The starting design is a 67-residue minibinder that lays two helices against a PA2169 family four-helix-bundle protein from the Chryseobacterium group. Every structure and binding outcome here is computed, with no experiment behind it.

Target: MENNKTVDVLNNLLQITNDRLEGFKNVDAKMISSYPKLRDEYDHGVIQSNRFRTELSTLITEKGGDPNDTATVAGGLHRTWIDVKNSLSFDKGEVTLENVLFGEGAAIKAFEKALDSGDLCPESSKVVQDQLHELKASYRKFESLEENNETE

Starting design: LIEEAIRYMEEMISLTKRALELRKKHAENPDNSELVAYYRSVVNDIIKEQDEIQPKLLEVVIEIENQ

The binder's first helix runs past the target's L77, W81 and L88 toward F90, which lies in a loop. Its second helix runs back from F90, past the target's K85, H78 and F102, to V73 and A74. Each mutant is built from and compared with the template, the best design so far. Mutations always name binder residues.

## Mutant 1: A19W, R23N, H26R

True or false: relative to the starting design, A19W, R23N and H26R would favor binding.

Prediction: False; they would strongly disfavor it. No reliable bound arrangement emerges. In the template, A19 sits against the target's L88, R23 hydrogen bonds to that leucine's backbone, and both R23 and H26 touch the target's F90. Tryptophan may be too bulky and asparagine too short, but the effects cannot be separated.

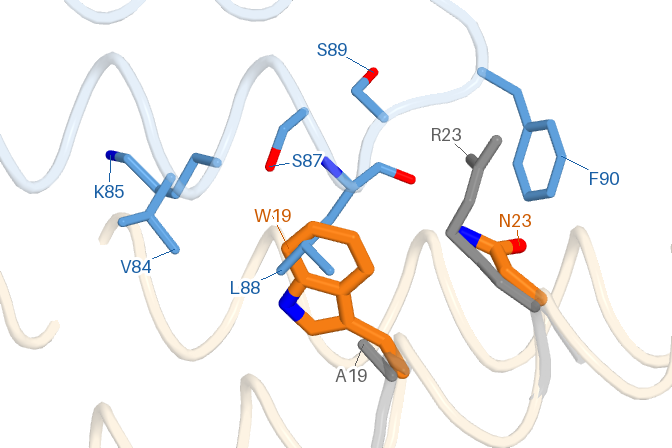
R23N and A19W laid onto the earlier pose near the target's L88 and F90, with old side chains gray, new ones orange and target residues blue. Dashes in these pictures mark polar contacts in a single prediction; the text follows the consensus of the predictions, so the two can differ.

## Mutant 2: P55V

Is the P55V mutant going to bind the target worse?

Prediction: No, better. Like proline, valine rests against the target's F102, but it also restores a backbone NH, which probably steadies the second helix. Nearby, the binder's D51 gains a hydrogen bond to the target's W81, and Q50 shifts from the target's K85 to W81, while M9 and I13 lose contacts. P55V joins the template.

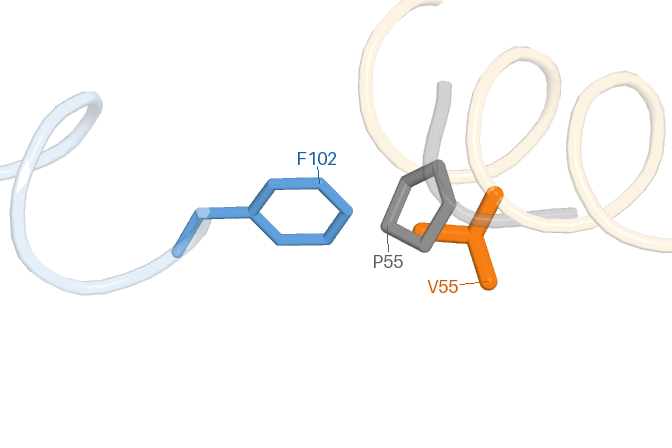
P55V beside the target's F102.

## Mutant 3: R23K, Q50I

Does the R23K, Q50I mutant lose affinity for the target?

Prediction: Yes, affinity is lost. K23 keeps arginine's contacts with the target's L88 and F90 and adds a hydrogen bond to the S87 backbone, but its positive charge lies near the target's K92. I50 touches the target's W81, as glutamine does. Charge repulsion could contribute, though this pair cannot show which mutation is responsible.

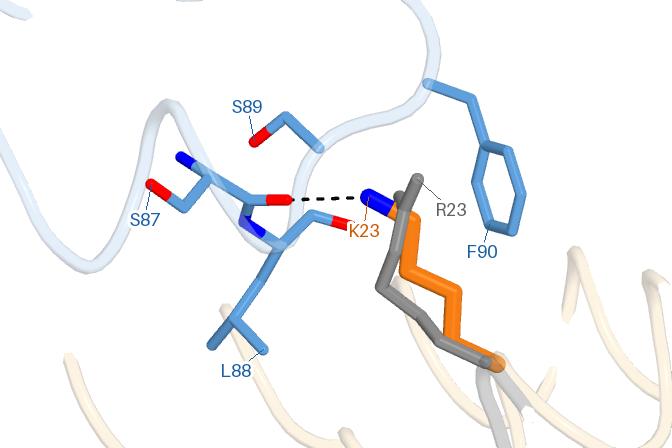
R23K beside the target's S87, L88, S89 and F90.

## Mutant 4: Q50I

Relative to the template, would Q50I alone be expected to raise or lower binding?

Prediction: Lower it, most likely. Both side chains lie against the target's W81, so the contacts do not explain the loss. In this template, a more hydrophobic neighbor for the ring is not enough, and the previous mutant's decline need not come from R23K.

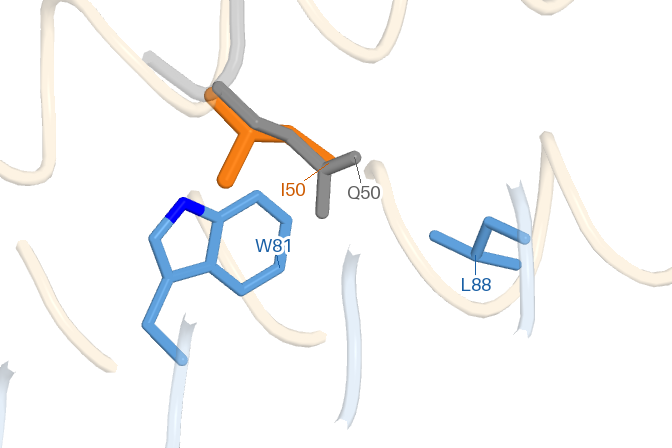
Q50I beside the target's W81 and L88.

## Mutant 5: L20F, H26Y, Q54D

Do L20F, H26Y and Q54D together improve binding, or are they a liability?

Prediction: They are a severe liability. The model finds no dependable complex, so there are no new contacts to inspect. In the template, L20 meets the target's L88, H26 its F90 and Q54 its W81. Any of these spots could be the source of trouble.

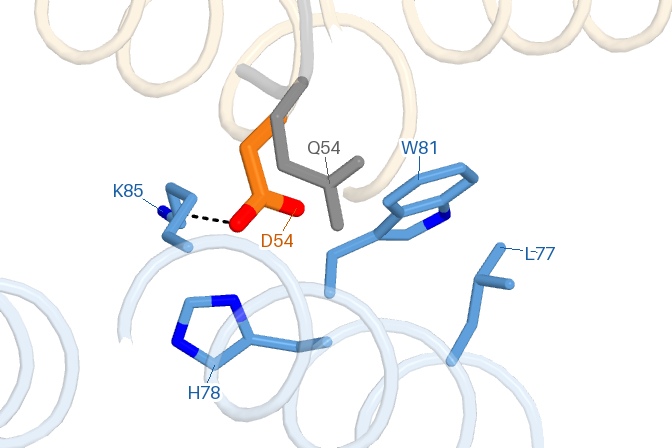
Q54D near the target's L77, H78, W81 and K85.

## Mutant 6: R40K, Q54M, E65P

Is there any binding benefit from R40K, Q54M and E65P?

Prediction: None; they are a large liability. K40 stays against the target's F90 but lacks arginine's salt bridge to D91. M54 preserves the contact with the target's W81. P65 has no lasting contact, whereas glutamate hydrogen bonds to the backbone of the target's V73 and A74. Losing polar anchors at both ends of the helix is a plausible cause.

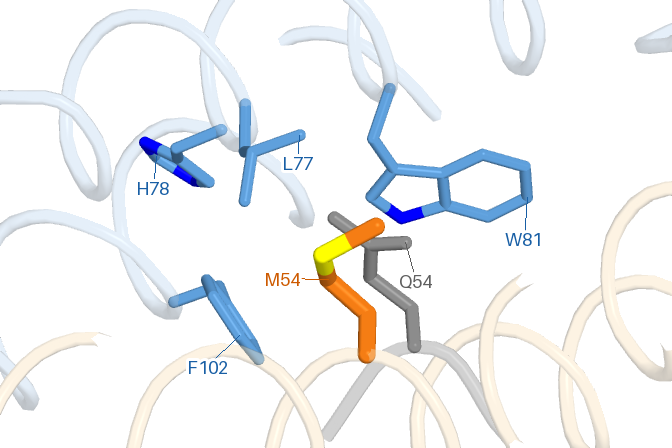
Q54M near the target's L77, H78, W81 and F102.

## Mutant 7: N44Q, Q50E, L58S

True or false: relative to the template, N44Q, Q50E and L58S would favor binding.

Prediction: False; they would disfavor it. L58 fills the space among the target's A74, L77, H78 and F102, while the small, polar serine only grazes A74 and H78. E50 moves from the target's W81 to K85, and Q44 loses a faint contact with its F90. The binder's Q54 gains hydrogen bonds, but D51 loses its bond to the target's W81. The emptied hydrophobic space is a likely, though unisolated, cost.

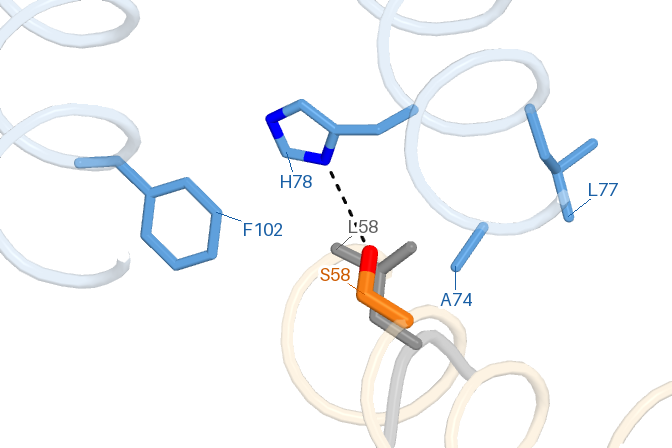
L58S among the target's A74, L77, H78 and F102.

## Mutant 8: Q54D

Is the Q54D mutant going to bind the target worse?

Prediction: Yes, worse. Aspartate gains a hydrogen bond to the target's H78 and a salt bridge to its K85, but gives up glutamine's contact with W81. The binder's Q50 and D51 also lose interactions with that tryptophan, and L58 leaves the target's L77. The new polar bonds apparently do not repay the looser hold on W81.

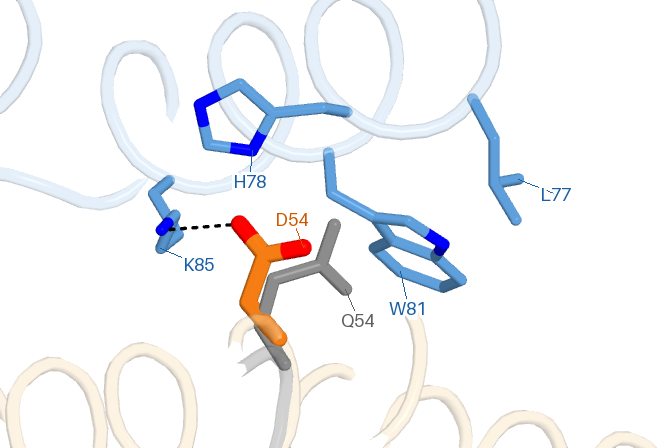
Q54D beside the target's L77, H78, W81 and K85.

## Mutant 9: A19I, V61I

Does the A19I, V61I mutant lose affinity for the target?

Prediction: Yes, a great deal of affinity is lost. I19 still meets the target's L88, and I61 its A74 and L77. The binder's T16 and N44 even gain contacts, so no missing interaction accounts for the drop. One or both positions may lack room for a larger side chain.

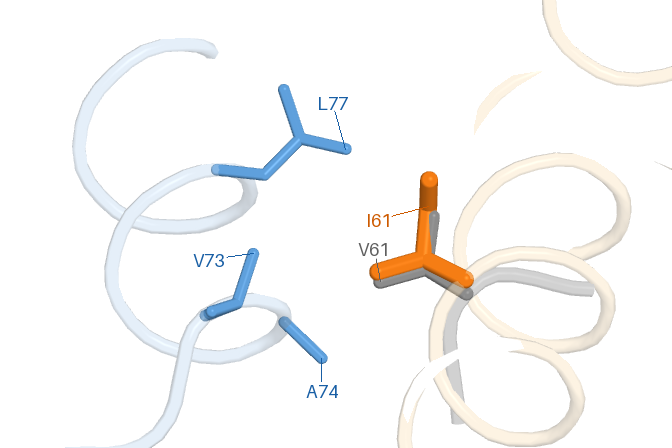
V61I beside the target's V73, A74 and L77.

## Mutant 10: L20F, I53V, Q54D

Relative to the template, would L20F, I53V and Q54D be expected to raise or lower binding?

Prediction: Raise it, most likely. F20 offers the target's L88 a broader hydrophobic face than leucine does. Position 53 has no lasting target contact before or after, so any effect is probably indirect. D54 hydrogen bonds to the target's H78 and this time stays against W81. Since Q54D alone is unfavorable, its partners seem to matter, perhaps by adjusting how the helices sit. All three mutations enter the template.

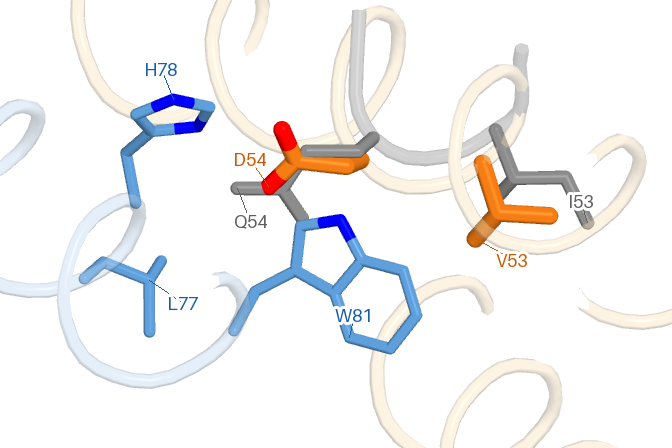
Q54D and I53V near the target's L77, H78 and W81.

## Mutant 11: T16I, E65N

Do T16I and E65N improve binding, or are they a liability?

Prediction: They are a major liability, leaving no trustworthy binding pose. In the template, T16 only brushes the target's V84, while E65 hydrogen bonds to the backbone of its V73 and A74. Shorter, uncharged asparagine may fail to replace that anchor, although this mutant cannot clear T16I.

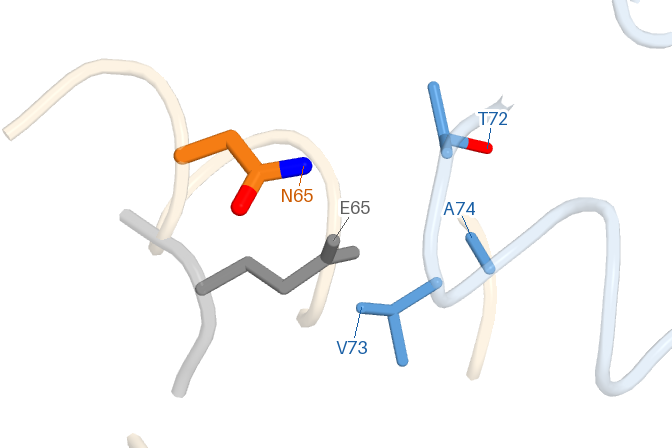
E65N near the target's T72, V73 and A74.

## Mutant 12: M9Y, F20E, V55I

Is there any binding benefit from M9Y, F20E and V55I?

Prediction: None; binding is far poorer, and the binder adopts a different pose. M9 skims the target's L77, but Y9 lies against its T54, S57 and T58 and hydrogen bonds to its T61. E20 trades the target's L88 for a salt bridge with its R51, near the like-charged E134. I55 loses the target's F102. Putting a charge against L88 may help dislodge the original pose.

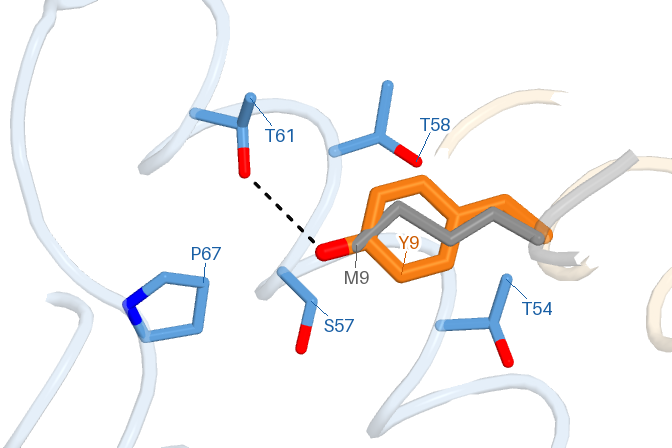
M9Y near the target's T54, S57, T58 and T61, with the old binder laid onto the new pose.

## Mutant 13: H26Y

True or false: relative to the template, H26Y would favor binding.

Prediction: False; it would strongly disfavor it. This change alone leaves the model without a convincing complex. H26 lies against the target's F90, and the longer tyrosine may not fit beside that loop. H26Y could also explain the failure of mutant 5, whose other mutations are both now in the template.

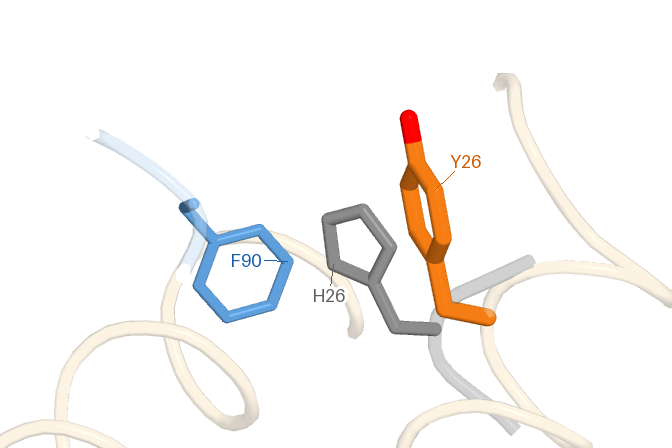
H26Y laid onto the earlier pose beside the target's F90.

## Mutant 14: T16I, Q50I

Is the T16I, Q50I mutant going to bind the target worse?

Prediction: No, better. Where threonine barely reaches the target's V84, isoleucine nestles against both V84 and W81. I50 keeps the contact with W81, and the binder's F20 now meets V84 too. These side chains plausibly form a continuous hydrophobic patch. Q50I alone is unfavorable in an earlier template, so its effect may depend on its neighbors. The result also casts suspicion on E65N in mutant 11. Both mutations are carried forward.

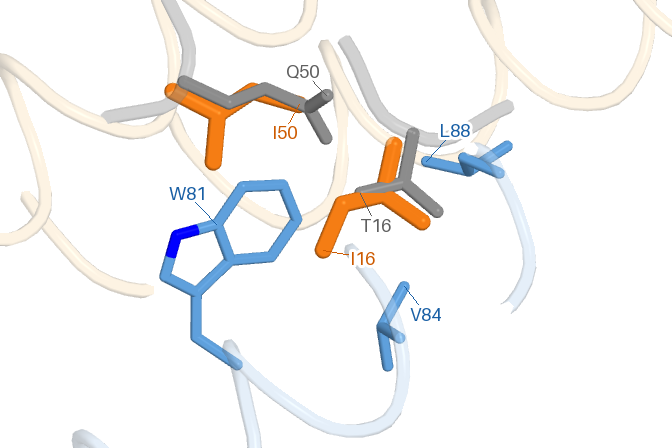
T16I and Q50I around the target's W81, V84 and L88.

## Mutant 15: D51F, L58F, E65R

Does the D51F, L58F, E65R mutant lose affinity for the target?

Prediction: Yes, much affinity is lost. F51 touches the target's K85, E98 and N99 but cannot make aspartate's salt bridge to K85 or hydrogen bond to W81. F58 keeps leucine's partners and adds the target's A106. R65 abandons the V73 and A74 backbone for the target's Q15, and the binder's I50 comes off W81. Extra bulk seems a poor exchange for well-placed acids.

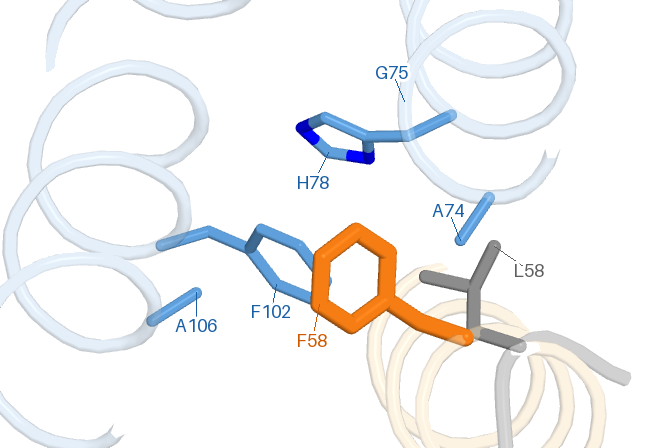
L58F among the target's A74, H78, F102 and A106.

## Mutant 16: L57E, E65Y

Relative to the template, would L57E and E65Y be expected to raise or lower binding?

Prediction: Lower it sharply, most likely. L57 only grazes the target's L77, while E57 contacts L77 and W81 and hydrogen bonds to the latter. However, the binder's D51 and I50 lose their interactions with W81. Y65 touches the target's V73 without glutamate's backbone bonds. Both the lost anchor and a charge in hydrophobic surroundings could contribute.

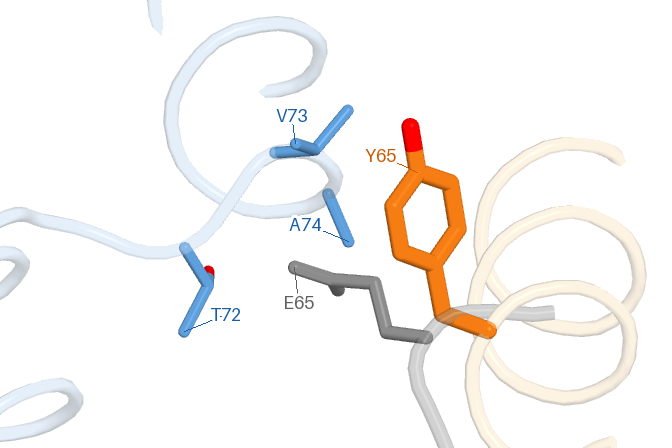
E65Y beside the target's T72, V73 and A74.

## What the target wants

The best design is mutant 14, carrying T16I, L20F, Q50I, I53V, Q54D and P55V. It has a confidently modelled interface and is predicted to bind far better than the starting design.

Final design: LIEEAIRYMEEMISLIKRAFELRKKHAENPDNSELVAYYRSVVNDIIKEIDEVDVKLLEVVIEIENQ

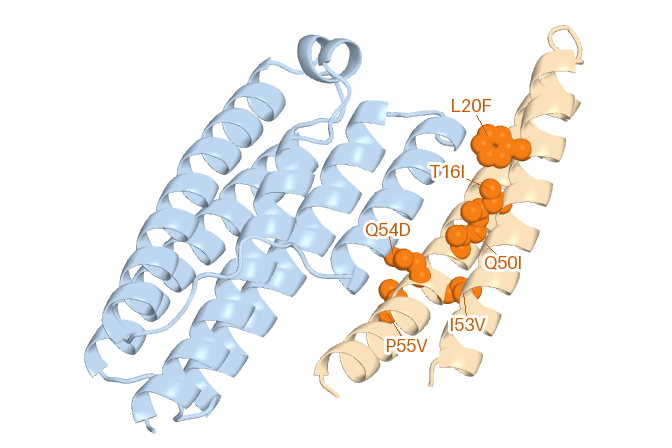
The final complex, with the target pale blue, the binder pale orange and side chains that differ from the start as orange spheres.

The predictions favor hydrophobic cover over the target's W81, V84 and L88, supplied by the binder's M12, I16, A19, F20, I47 and I50. Farther along, they favor valine over proline at binder position 55, against the target's F102, with L58 and V61 beside the target's A74.

Polar anchors frame this surface. The binder's D51 bonds to the target's W81 and K85, D54 to H78, R23 to the L88 backbone, and E65 to the V73 and A74 backbone. Every mutant replacing E65 is predicted to bind far worse, though each carries other mutations too. Around the target's F90, the predictions favor keeping the binder's H26 alongside R23, R40 and V43.

The clearest thing to avoid is tyrosine at binder position 26. On evidence from combined mutations, the predictions also discourage extra bulk at 19 or 61, a charge at 20 or 57, serine at 58, and loss of the acid at 51. I50 and D54 are favored only in combination with other changes, so each should be judged together with its neighbors.